Scientist: The target is an ESX-1 secretion-associated protein from Micromonosporaceae: MGNPTGDQVKAAIEGLRTDASTWSTMSLQLTGAHGVAQRLTLGTFEFSGLAHAAGTDETYEQIRQKMADLLDQASLTFDAIGDAIRKAADDYERDEDNTVHRMQNVY

The starting minibinder is: SERETFEEFDELLEEVQGYVDILEAMKPFFSPRLRRKARDIKEEYDKIVKNFRKFVDKALKEME

The two are predicted to dock like this:
């Protein structure tokens, strides 16, 4: 009586596929955020000459570039997580008849 | 303006914090490869936040 029913298995697979889609959507949002970071530049003439001489504008630009790089890497990683969950759902569906499957480390 | 740019960057950091929080919450369920990627993202994000806060504190004082 502890074994999942066919309906419970279908719901679990559907839940994994929904989760995978959620991660893919968040990856797209991070791609958008990457675009925002790329556009948040300071114009050469927005800072005073004193702030430029102190290297303040250059420090900000380095931080912005690192943030843009991070967002690109995060977007790729979120997509990879979605792919891993999707693969786990496909594996679970294939292995259903044999009851061989493990869900350990599905992410 | 510089102030508007810094405010928009701060809003971006707050948005990204949400995604980093999701990564941290789900990290125990990741494969070793994905767990390492999640750790690297968290570490770099924390550095960016720290460096930006230091930068803003310095920049605002020098403009006063």
């Amino acid at each position: 009586m502890g074994n999942p029913t066919g309906d419970q298995v279908k719901a679990a697979i559907e839940g994994l596929r929904t989760d995978a889609s959620t991660w893919s959507t968040m990856s797209l949002q991070l791609t958008g955020a990457h675009g925002v970071a790329q556009r948040l530049t300071l114009g050469t003439f927005e800072f005073s000459g004193l702030a430029h001489a102190a290297g303040t504008d250059e420090t900000y630009e380095q931080i912005r570039q690192k943030m843009a790089d991070l967002l690109d890497q995060a977007s790729l990683t979120f997509d990879a997580i979605g792919d891993a969950i999707r693969k786990a759902a496909d594996d679970y569906e294939r292995d259903e008849d044999n009851t061989v499957h493990r869900m350990q480390n599905v992410y | 303006s510089e102030r508007e740019t810094f405010e928009e960057f701060d809003e971006l950091l707050e948005e990204v914090q949400g995604y980093v929080d999701i990564l941290e919450a789900m990290k125990p369920f990741f494969s070793p490869r994905l767990r390492r990627k999640a750790r690297d993202i968290k570490e770099e994000y924390d550095k960016i936040v720290k460096n930006f806060r230091k930068f803003v504190d310095k920049a605002l004082k020098e403009m006063e």

All structures and binding outcomes here are computed, not measured.

The first mutant changes binder Glu2, which touches target Glu46 and Phe47, to Ile, and Lys37, against target Thr77, to Arg. True or false: it is predicted to bind more weakly.

Colleague: False, modelled binding strengthens, and this becomes the incumbent. Ile2 loses a hydrogen bond to target Phe47's backbone but adds Leu42, while Arg37 hydrogen-bonds to Thr77. Removing an acid beside Glu46 may help, though either substitution could be responsible.

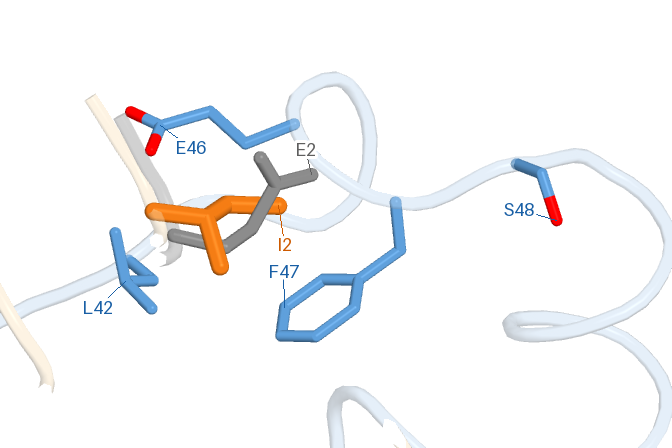
Binder Glu2 to Ile near Leu42, Glu46 and Phe47, with the old side chain gray, the new orange and target residues blue. In every panel, a dashed line is a polar contact in that particular model; a bond that most other predictions lack is treated as absent in the text.

Scientist: Binder Tyr45 rests on target Leu70. Would Tyr45 to Glu bind less well than the incumbent?

Colleague: Yes, less well, by prediction. Glu45 still reaches Leu70, but binder Leu12 loses target Val36. A charge probably covers leucine less effectively than a ring.

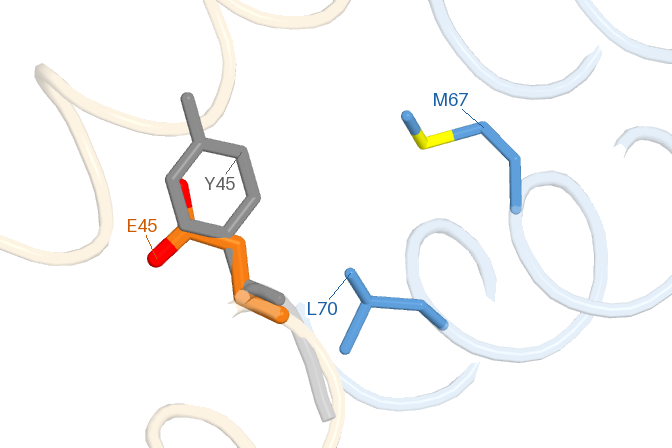
Tyr45 to Glu near target Met67 and Leu70.

Scientist: Binder Leu13 touches target Met67, and Glu44 touches target Leu70. How do Leu13 to Phe and Glu44 to Tyr alter recognition?

Colleague: Predicted recognition worsens sharply, with no reliable placement of the binder. Either ring might crowd the interface.

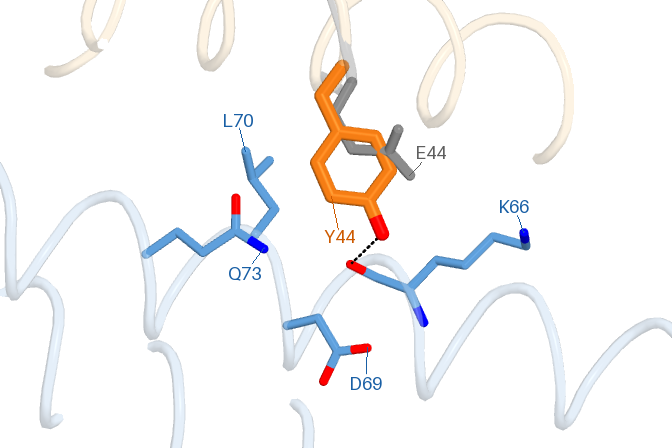
Glu44 to Tyr near target Lys66, Leu70 and Gln73.

Scientist: Binder Phe6 meets target Tyr60, and Ile41 meets target Leu70, Ala74 and Thr77. Is Phe6 to Leu with Ile41 to Asp a gain, loss or neutral?

Colleague: A large predicted loss, leaving the binding position uncertain. Burying Asp against a mostly nonpolar patch is plausibly costly, but losing the ring may also matter.

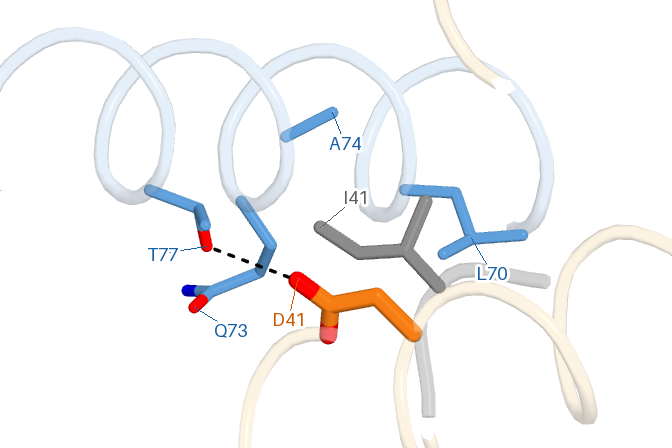
Ile41 to Asp near target Leu70, Ala74 and Thr77.

Scientist: Take binder Glu44 to Arg, at target Leu70, and Phe52 to Met, at target Ile63. True or false: these would boost affinity.

Colleague: False, computed affinity falls steeply. Both keep their partners and Met52 adds target Tyr60, but the binder shifts, its Phe9 leaving Ile63 and its Leu12 leaving Val36. The pair seems to unsettle packing elsewhere.

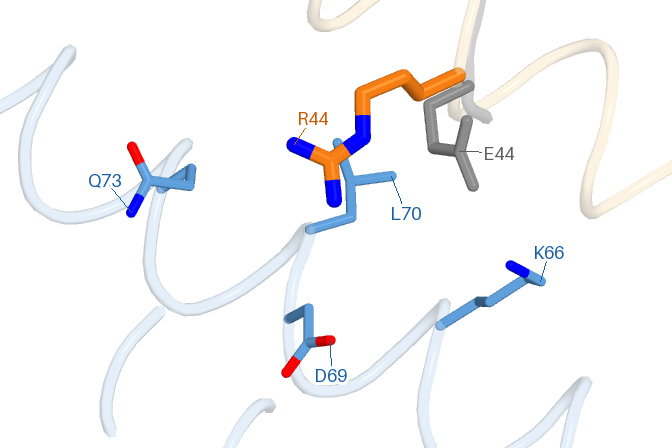
Glu44 to Arg near target Lys66, Asp69 and Leu70.

Scientist: Binder Leu12 nestles among target Ala33, Val36, Ala37, Met67 and Leu71. Does Leu12 to Pro reduce binding?

Colleague: Yes, predicted binding drops greatly, and no dependable arrangement emerges. Proline lacks the backbone hydrogen a helix needs, so it probably distorts the first helix while vacating this hydrophobic site.

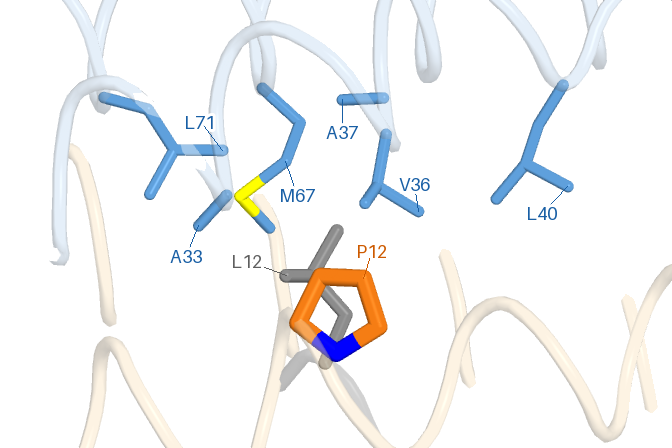
Leu12 to Pro near target Ala33, Val36, Met67 and Leu71.

Scientist: Binder Phe9 contacts target Leu40, Ile63, Arg64 and Met67, while Glu44 contacts Leu70. True or false: Phe9 to Gln with Glu44 to Leu weakens binding.

Colleague: True, it is modelled as far weaker. The binder docks differently, with Gln9 at target Thr77 and Phe78, and Leu44 at Ala33. Losing a hydrophobic anchor could explain that, though neither substitution appears alone.

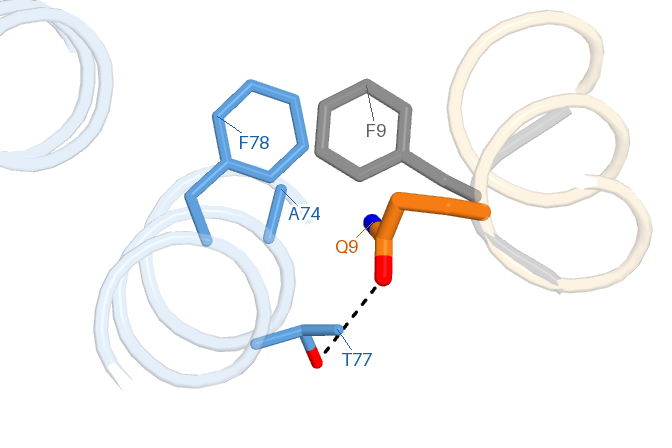
Phe9 to Gln, with the designs overlaid, near target Ala74, Thr77 and Phe78.

Scientist: Binder Tyr19 touches target Met26, Leu30 and Phe78 and hydrogen-bonds to Gln29. Binder Phe55 covers target Thr56, Thr59, Tyr60 and Ile63. Would Tyr19 to Thr with Phe55 to Ala bind less well?

Colleague: Yes, much less well in the prediction, which settles on no convincing complex. Shrinking both aromatics presumably removes packing at widely separated sites.

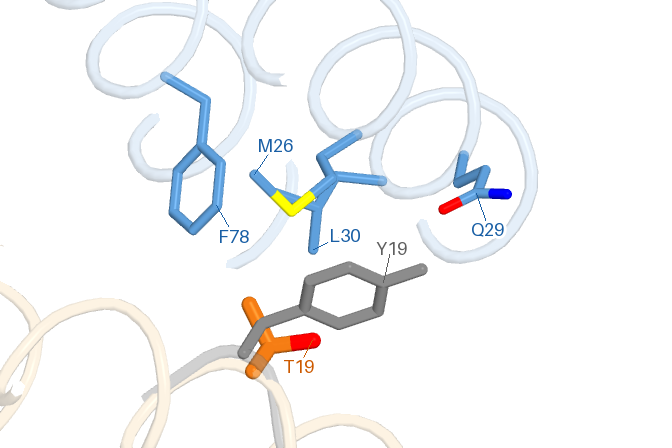
Tyr19 to Thr, overlaid on the incumbent, near target Met26, Gln29, Leu30 and Phe78.

Scientist: How does binder Tyr19 to Phe, at that same site, alter recognition?

Colleague: Predicted recognition is about unchanged, so the incumbent stays. Phe19 keeps the same target neighbours without the hydrogen bond to Gln29, suggesting that the ring matters more than the hydroxyl.

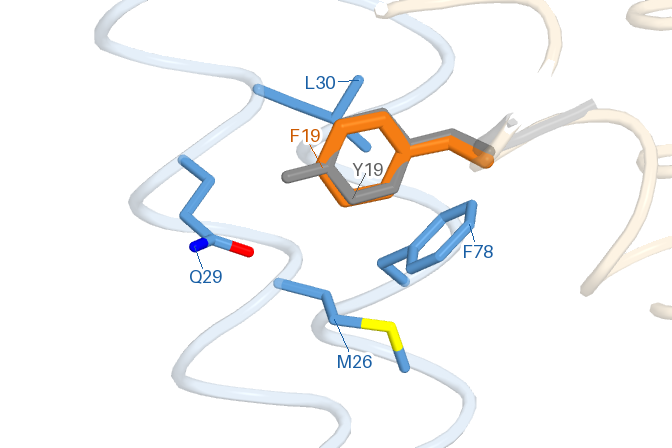
Tyr19 to Phe near target Met26, Gln29, Leu30 and Phe78.

Scientist: Next come binder Phe9 to Tyr, in the pocket around target Ile63 and Met67, and Ile22 to Leu, against target Trp23. Gain, loss or neutral?

Colleague: A large computed loss. Leu22 adds target Met26. Tyr9 hydrogen-bonds to target Ile63's backbone but stops packing against Ile63 and Arg64, and binder Leu12 and Val16 lose Met67. The hydroxyl may disturb a snug fit, although Leu22 could contribute.

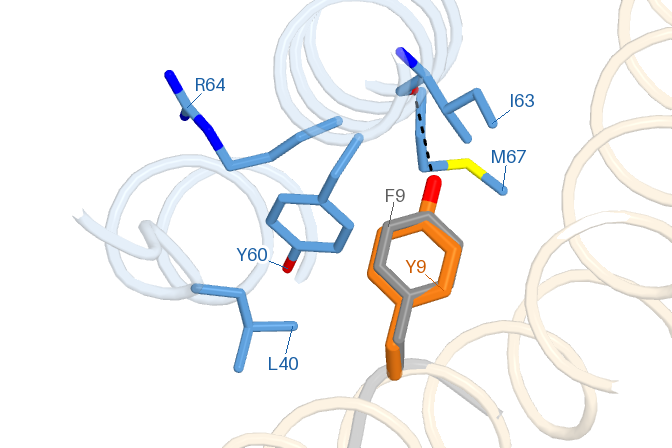
Phe9 to Tyr near target Leu40, Ile63, Arg64 and Met67.

Scientist: Binder Leu34 touches target Ile81, and Arg37 hydrogen-bonds to target Thr77. True or false: Leu34 to Asp with Arg37 to Lys raises affinity.

Colleague: False, expected affinity goes down. Both keep their neighbours, but the hydrogen bond disappears and binder Leu12 loses target Met67. A charge beside Ile81 may be unfavorable, but the effects cannot be separated.

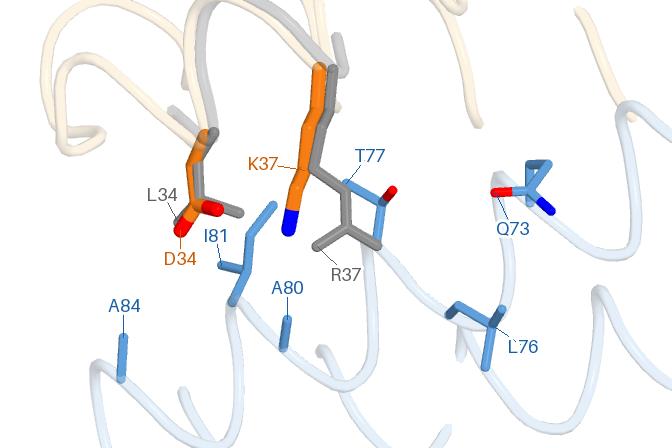
Leu34 to Asp and Arg37 to Lys near target Thr77, Ala80 and Ile81.

Scientist: Binder Phe29 has no consistent target contact, and Asn51 only grazes target Ile63. Do Phe29 to Tyr and Asn51 to Glu reduce binding?

Colleague: No, they increase predicted binding, giving a new incumbent. Glu51 forms a salt bridge with target Lys66, binder Phe30 gains target Trp23, and Tyr29 still lacks a steady partner. The charge pair is the likelier cause, though it isn't isolated.

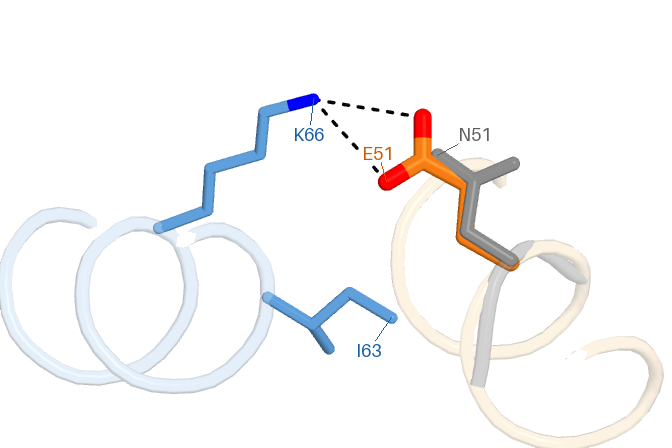
Asn51 to Glu near target Ile63 and Lys66.

Scientist: True or false: binder Arg37 to Met, at the hydrogen bond with target Thr77, weakens binding.

Colleague: False, modelled binding barely shifts, and Arg37 stays. Met37 still lies against Thr77, with nearby contacts gained and distant ones lost. The hydrogen bond looks dispensable.

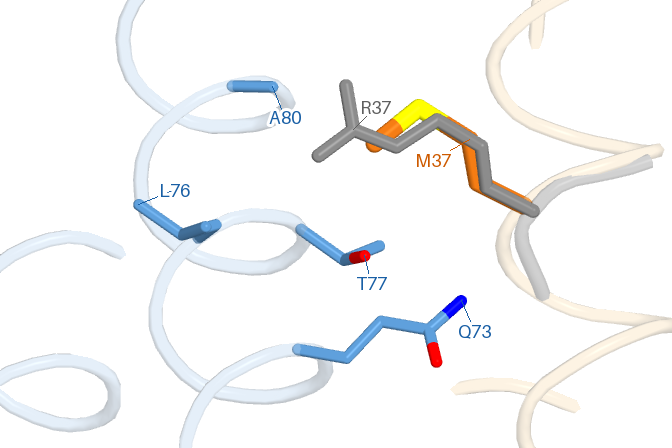
Arg37 to Met near target Gln73, Thr77 and Ala80.

Scientist: Binder Phe9 now also touches target Tyr60, and loop residue Phe30 meets target Trp23 and Ile81. Would Phe9 to Leu with Phe30 to Trp bind less well?

Colleague: Yes, far less well, as computed. Trp30 adds packing and a backbone hydrogen bond with target Tyr107, but Leu9 loses Ile63 and Arg64. Leucine may underfill the pocket, though Trp30 could share the blame.

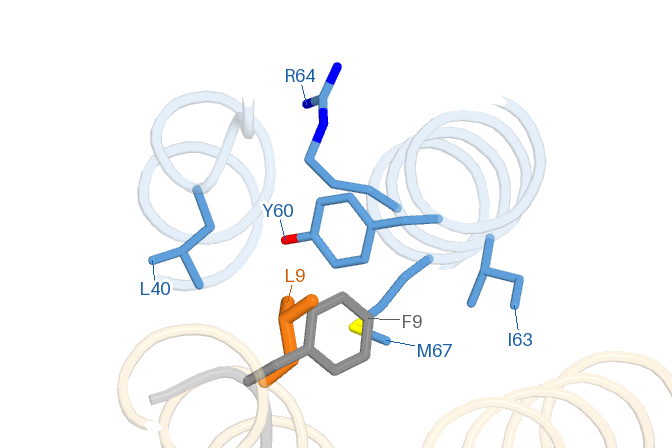
Phe9 to Leu near target Tyr60, Ile63, Arg64 and Met67.

Scientist: How does binder Phe9 to Tyr in that pocket, paired with Leu34 to Tyr at target Ile81, alter recognition?

Colleague: Modelled recognition worsens greatly. Tyr34 trades target Ile81 for Ala80. Tyr9 again bonds to Ile63's backbone while losing packing, here with Tyr60, Ile63 and Arg64. The repetition casts suspicion on Tyr9.

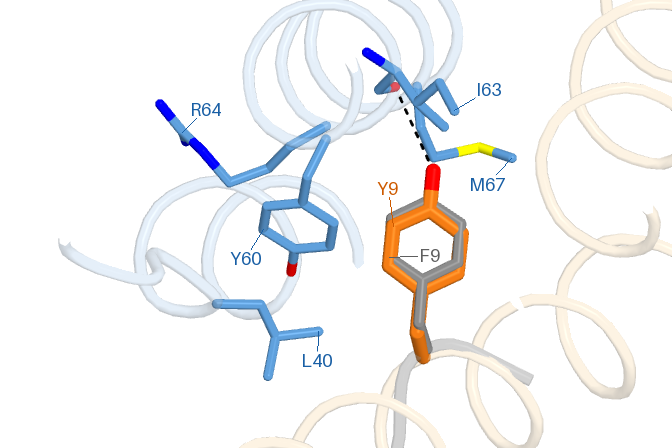
Phe9 to Tyr near target Leu40, Tyr60, Ile63 and Met67.

Scientist: And binder Leu34 to Asn, against target Ile81: gain, loss or neutral?

Colleague: A predicted gain, and it is kept. Asn34 still touches Ile81, while some contacts elsewhere fade, including binder Arg37's hydrogen bond. The contacts don't explain the improvement.

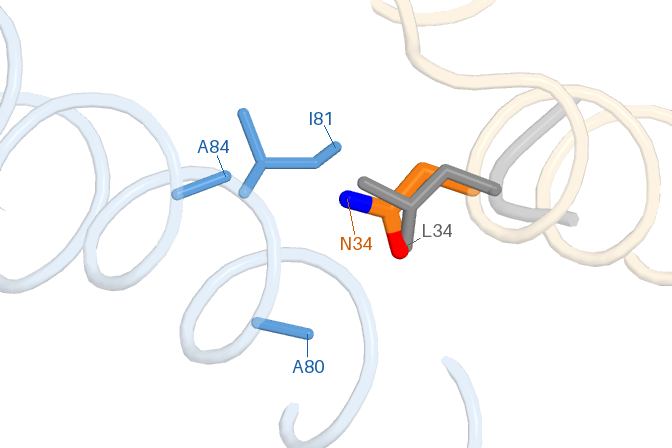
Leu34 to Asn near target Ala80, Ile81 and Ala84.

Scientist: Which design is best overall?

Colleague: That one, carrying Ile2, Tyr29, Asn34, Arg37 and Glu51. It is predicted to bind far better than the start, with a confidently modelled interface.

Its sequence is: SIRETFEEFDELLEEVQGYVDILEAMKPYFSPRNRRRARDIKEEYDKIVKEFRKFVDKALKEME

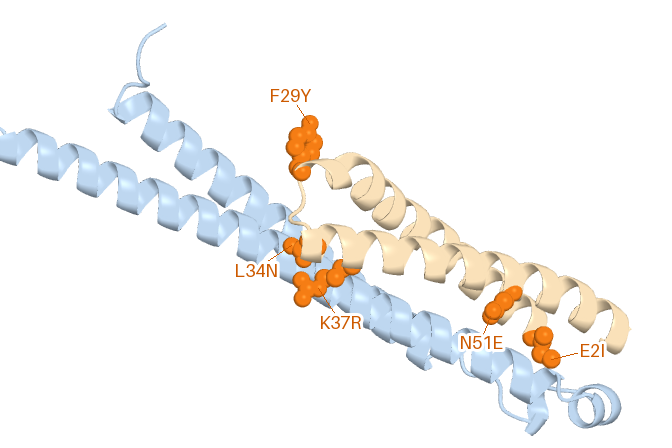
The final complex, with the target pale blue, the binder pale orange and substituted side chains as orange spheres.

Scientist: What does this target want from a binder?

Colleague: The predictions favor two helices presenting hydrophobic side chains to its nonpolar face. On the first, they favor Phe9 near target Ile63 and Met67, Leu12 near Val36 and Leu71, and an aromatic at 19 near Phe78. On the second, they favor Ile41 and Tyr45 at target Leu70, and Phe55 at Tyr60. Around the edges, the best design has Ile2 by target Phe47, neutral Asn34 by Ile81 and Glu51 opposite Lys66, while position 37 accepts Arg or Met.

They disfavor proline at 12 and acid at 45. Replacing Phe9 or Glu44, putting acid at 34 or 41, and shrinking the aromatics also look risky, though that evidence comes only from paired substitutions. Extra hydrogen bonds do not appear to compensate for lost hydrophobic packing.